Substitutions in a 79-residue minibinder against a Lactobacillus winged helix-turn-helix domain-containing protein

The target is a winged helix-turn-helix domain-containing protein from Lactobacillus, and the sequence here may be one domain of it.

Target sequence: MSLVSILLNKLLIFFSNKNTIRYTKIFSNLSKQDKKFVLAMAQSSNERVTIKEIREKLNQPSNFIANYRRRLLDDRIIKATNYGEVAFTLPFFKEYILQQYRFEQKMDY

Starting minibinder: SPLSPEEMEEVYRKKFKGLTKRFLAAHANGDKEEMREVINEVEDALDEVRNDPDAGFYAFMIFMAEKLLAAMRIALAEA

Everything below is prediction: the structures and the effects on binding were both computed, and nothing was measured in a lab.

Round 1 took the starting design as the template and made the substitutions R13E, M72Y and A75W. The result was far inferior by the score, so the template stayed as it was. In the template, binder R13, on helix 1, lay against target F15 and K18, and its side chain hydrogen-bonded to the backbone of F15. On helix 3, M72 only grazed target L8, while A75 sat against V4. With all three changed, the model could no longer place the binder reliably, so there are no new contacts to read. Losing the arginine's hydrogen bond may have contributed, but the round can't separate that from the two much larger side chains on helix 3.

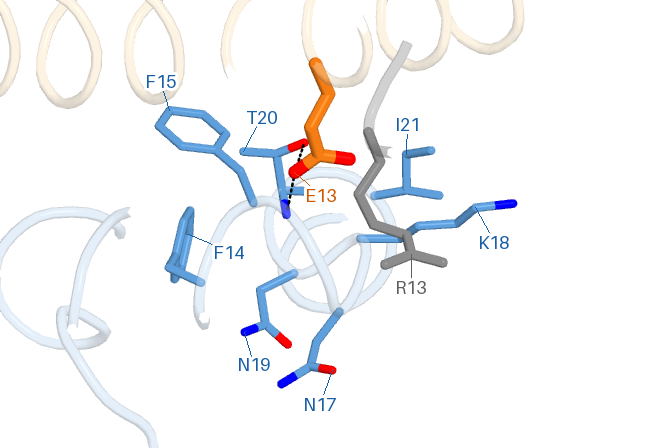
Close-up of R13E, old side chain in gray and new one in orange, with target residues including F15, N17 and K18 in blue. These views use one predicted model apiece and draw its polar contacts as dashes; a bond that most other predictions lack is treated as absent in the text.

Round 2 tried E6L and E9T, both on helix 1. This version was superior by the score and became the new template, carrying L6 and T9. E6 had made no steady contact with the target, and L6 managed only a light touch on I21. E9 had rested on target I21, and T9 settled against target T20 instead. Elsewhere, binder E10 came up against K18, F63 against E95, and M64 against F15. A plausible reason is that this uncharged patch of the target had little use for an acid at position 9, though the two substitutions weren't tested apart.

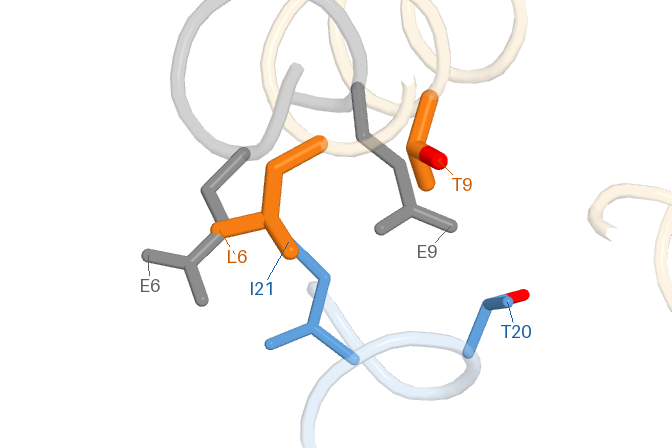
Close-up of E9T and E6L, with target residues T20 and I21.

Round 3 combined R13T on helix 1 with A59T and M61Q on helix 3. It was inferior by the score, and the template was kept. R13 had been touching target F15, N17 and K18 while hydrogen-bonding to the F15 backbone; T13 held on to F15 alone. Positions 59 and 61 stayed at the margin, near Q99 and target T20 respectively. Binder E10 did form a salt bridge with K18, but K67 let go of L11. The likeliest reason is that threonine is too short to replace the arginine's reach and hydrogen bond.

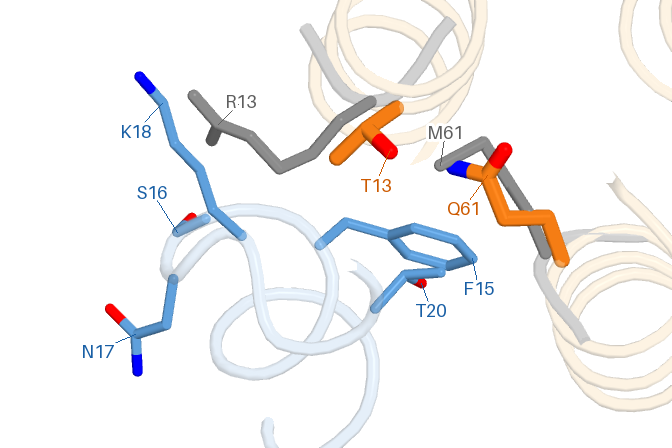
Close-up of R13T and M61Q, with target residues including F15, N17, K18 and T20.

Round 4 made three substitutions on helix 1: L6E, T9Y and K21Q. The outcome was superior by the score, so E6, Y9 and Q21 went into the template. E6, back to the original residue, now lay against I21, which L6 had only brushed. T9 had touched target T20 alone, whereas Y9 contacted both T20 and I21, with hydrogen bonds to T20 and to the backbone of I21. Q21 kept its predecessor's place beside L12. L24 also gained N9 and F57 gained I21, while E10 gave up K18 and F63 gave up E95 and Q99. Tyrosine probably suits this spot because it offers both an aromatic ring and a polar hydroxyl, although the gain belongs to the set of three.

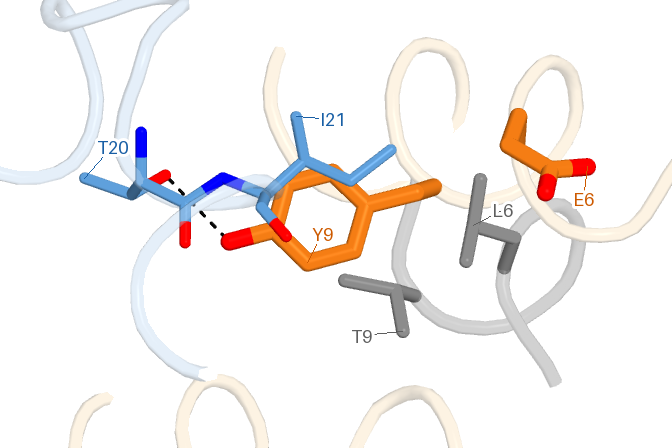
Close-up of T9Y and L6E, with target residues T20 and I21.

Round 5 changed helix 3 with F60L, M61Q and L68Y. It came out inferior by the score, and the template did not move. F60 had been nestled among target F14, Y23, E95 and Y96; L60 lost Y23. Q61 gained a firmer contact with F15. L68 had sat against L11 and F15, but Y68 gave up F15 and turned up beside L7, K10 and L11. Over on helix 1, Y9 lost its contact with target T20 and its hydrogen bond to the I21 backbone. One likely factor is that leucine has no aromatic ring to offer the aromatic residues around position 60, though Y68 may share the blame.

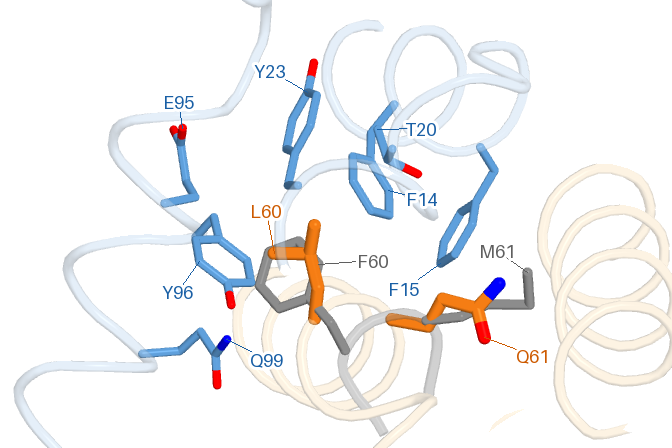
Close-up of F60L and M61Q, with target residues including F14, Y23, E95 and Y96.

Round 6 joined R13Y and L24A on helix 1 with M64Y on helix 3. This was far inferior by the score, leaving the template unchanged. The template had R13 on F15 and K18, L24 among L8, N9 and L12, and M64 against F14 and F92. None of the replacements can be described at the interface, because the predicted placement was not trustworthy. Tyrosine lacks arginine's positive charge, which may matter at position 13, but three contact positions changed at once.

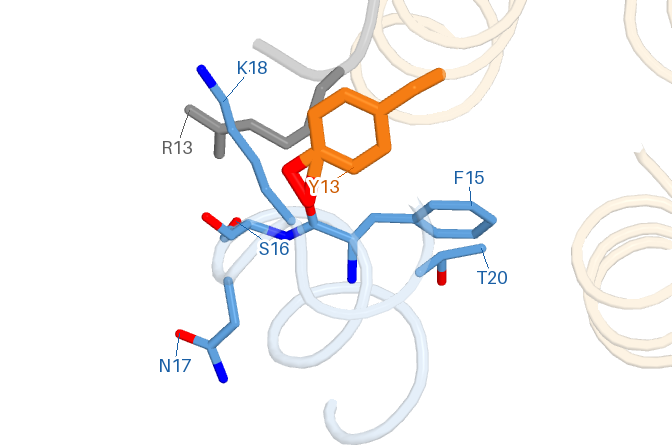
Close-up of R13Y, with target residues including F15, N17, K18 and T20.

Round 7 put M64Q, A65G and A71G into helix 3. By the score the design was inferior, and the template stood. M64 had touched F14 and F92; Q64 kept F14, lost F92 and picked up L11 and F15. G65 grazed F15 just as A65 had. A71 had fitted against L7 and L8, while G71 made only faint contact there and with V4. F60 also lost Y23. The simplest inference is that a polar amide at 64 and a missing methyl group at 71 both weaken a greasy contact surface.

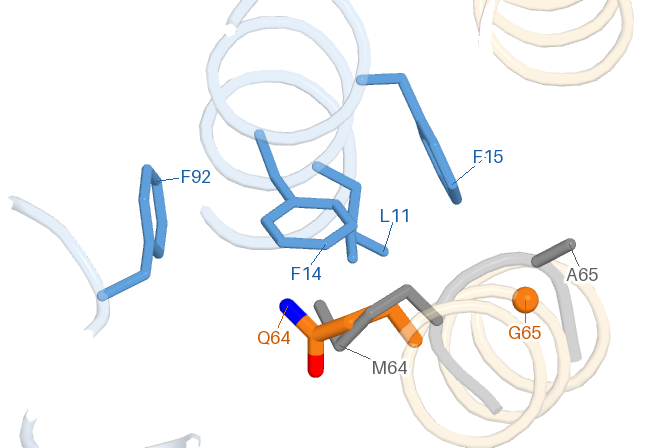
Close-up of M64Q and A65G, with target residues L11, F14, F15 and F92.

Round 8 tested G18S on helix 1 with E43Q and E48A on helix 2. The score came out about level, so the template was retained. None of these positions steadily touched the target before or after. The only listed change was that L24 lost its contact with N9. Little effect is what one would expect from residues away from the interface.

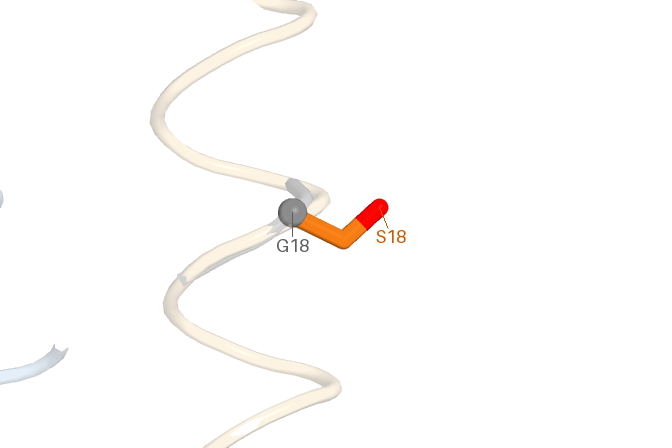
Close-up of G18S, where no target residue is close enough to be drawn.

Round 9 paired L24H on helix 1 with F63W on helix 3. It was inferior by the score, and the template remained. H24 kept L24's contacts with L8, N9 and L12 and added a hydrogen bond to the L8 backbone. W63 rested on E95 and Q99, where F63 had only skimmed Q99. On contacts alone this looks like an improvement, so the contacts do not explain the result.

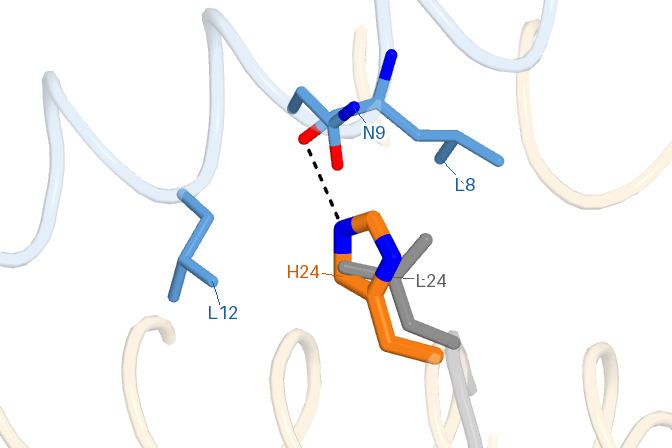
Close-up of L24H, with target residues L8, N9 and L12.

Round 10 brought R13F, Q21N and L24F together on helix 1. The design was far inferior by the score, and the template was kept. F13 touched F14 and F15 but lost K18 and the hydrogen bond to the F15 backbone. N21, shorter than Q21, only just reached L12. F24 was left with a faint contact to N9, having lost L8 and L12. Y9 also gave up target T20 and its hydrogen bond to the I21 backbone. Phenylalanine can't form a side-chain hydrogen bond, which is a reasonable part of the explanation at position 13.

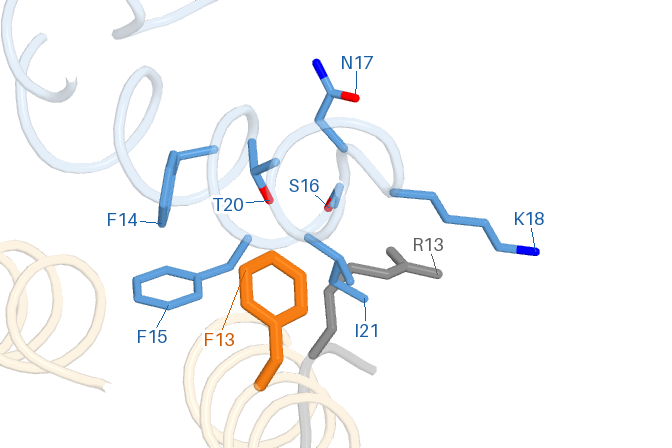
Close-up of R13F, with target residues including F14, F15, K18 and I21.

Round 11 tried K17R and L24E on helix 1 with A65G on helix 3. By the score it was about equal to the template, which was not replaced. R17 held the same F15 and S16 contacts as K17, perhaps because both side chains are long and positively charged. E24 kept L8, lost L12 and hydrogen-bonded to the N9 backbone. G65 still only skimmed F15.

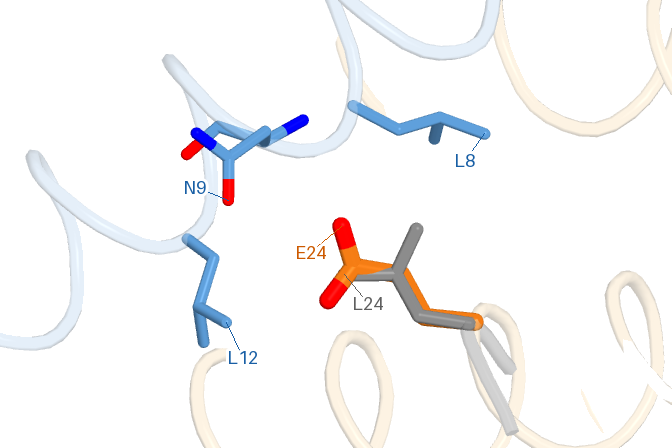
Close-up of L24E, with target residues L8, N9 and L12.

Round 12 exchanged F16K on helix 1 and L68W on helix 3. The outcome was far inferior by the score, with no change to the template. F16 had been against target F15, and L68 against L11 and F15. Afterwards the binder's position could not be predicted with confidence. Replacing an aromatic ring with a charged lysine beside F15 is a likely problem, but the bulky tryptophan could be one too.

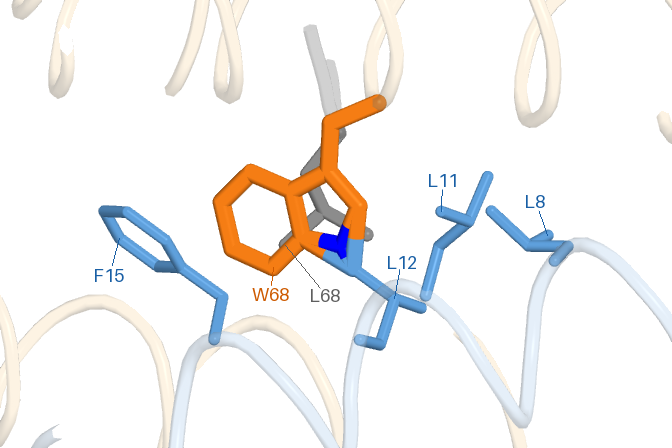
Close-up of L68W, with target residues L8, L11, L12 and F15.

Round 13 used E6P on helix 1 and F60H on helix 3. This proved far inferior by the score, and the template held. P6 was left with a weak touch on I21. H60 kept F14 and Y96 and gained a hydrogen bond to Q99, but lost Y23 and E95. The new hydrogen bond evidently didn't compensate, possibly because histidine is more polar than phenylalanine in a largely aromatic setting.

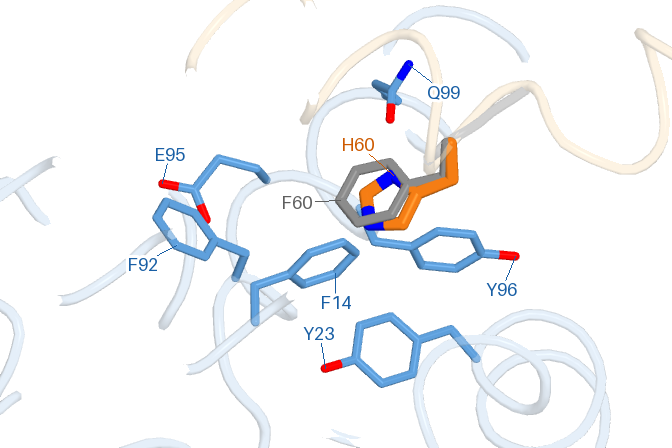
Close-up of F60H, with target residues including F14, Y23, E95, Y96 and Q99.

Round 14 made E10G on helix 1 and L68I on helix 3. It was inferior by the score, so the template carried on. G10 lost E10's light contact with K18, an oppositely charged partner. I68 stayed on L11 and F15, as L68 had, and L24 lost L12. Losing the acid near K18 may have cost something, but the contacts don't settle which substitution mattered.

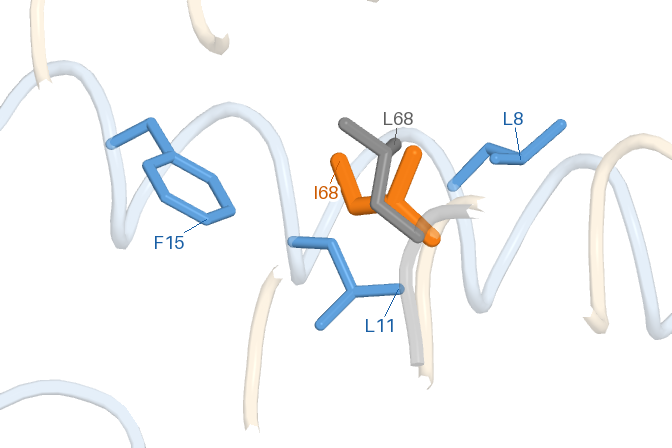
Close-up of L68I, with target residues L8, L11 and F15.

Round 15 altered two neighbors on helix 1, F23L and L24P. The score was about the same, and the template was left alone. L23 kept F23's contact with L8, as another greasy side chain might. P24 lost all steady contact with the target, and A75 came away from V4. The level score suggests that L24's contacts add little to the prediction.

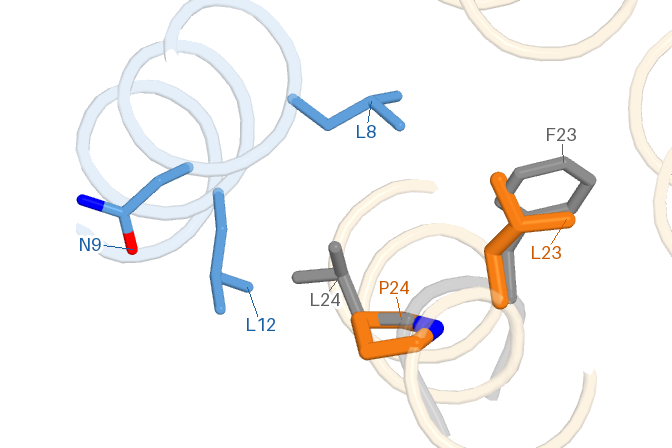
Close-up of L24P and F23L, with target residues L8, N9 and L12.

Round 16 set Y9Q on helix 1 alongside F60Y and F63W on helix 3. It was far inferior by the score, and the template survived. Q9 kept I21 but lost target T20 and both of Y9's hydrogen bonds. Y60 stayed on F14 and Y96 without Y23 or E95, while W63 rested on Q99. E6 and F57 also lost I21. The loss of Y9's ring and hydrogen bonds is a fair suspect, alongside the added hydroxyl at 60.

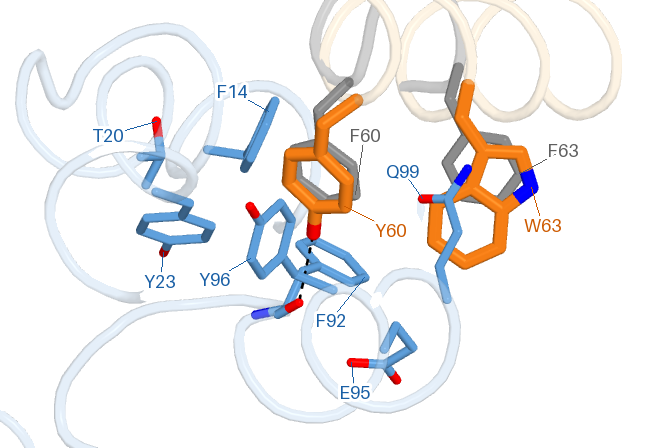
Close-up of F60Y and F63W, with target residues including F14, Y23, E95, Y96 and Q99.

The best design overall was therefore the one from round 4, far superior to the start by the score. It differs from the start by E9Y and K21Q.

Final minibinder: SPLSPEEMYEVYRKKFKGLTQRFLAAHANGDKEEMREVINEVEDALDEVRNDPDAGFYAFMIFMAEKLLAAMRIALAEA

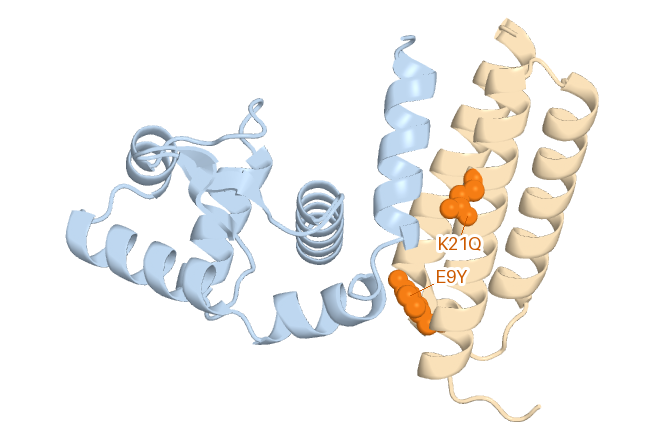
The whole final complex, with the target in pale blue, the binder in pale orange and the side chains that differ from the start as orange spheres.

So what does this target want from a binder? The predictions favor two helices, 1 and 3, laid against a mostly greasy and aromatic surface. At 13 they favor arginine, which reaches K18 and hydrogen-bonds to the F15 backbone; E, T, Y and F all came in losing rounds, though never alone. At 9 they favor tyrosine over the E and T before it, for contact with target T20 and I21, with the caveat that its gain was shared. Position 60 appears to want phenylalanine among F14, Y23, E95 and Y96, since L, H and Y all lost in combination. Leucine is the safest choice at 68, where Y, W and I fared no better, and greasy residues at 16 and 64 also look worth keeping. Position 24 is more forgiving: E and P each sat in rounds that came out level, so the losses with H, A and F there may owe much to their companions. F23L and K17R were tolerated as well, as were the changes at 18, 43 and 48, away from the target. What to avoid, on these predictions, is giving up R13's hydrogen bond, putting polar groups into the aromatic pocket around position 60, and assuming that an extra contact or hydrogen bond must improve the score.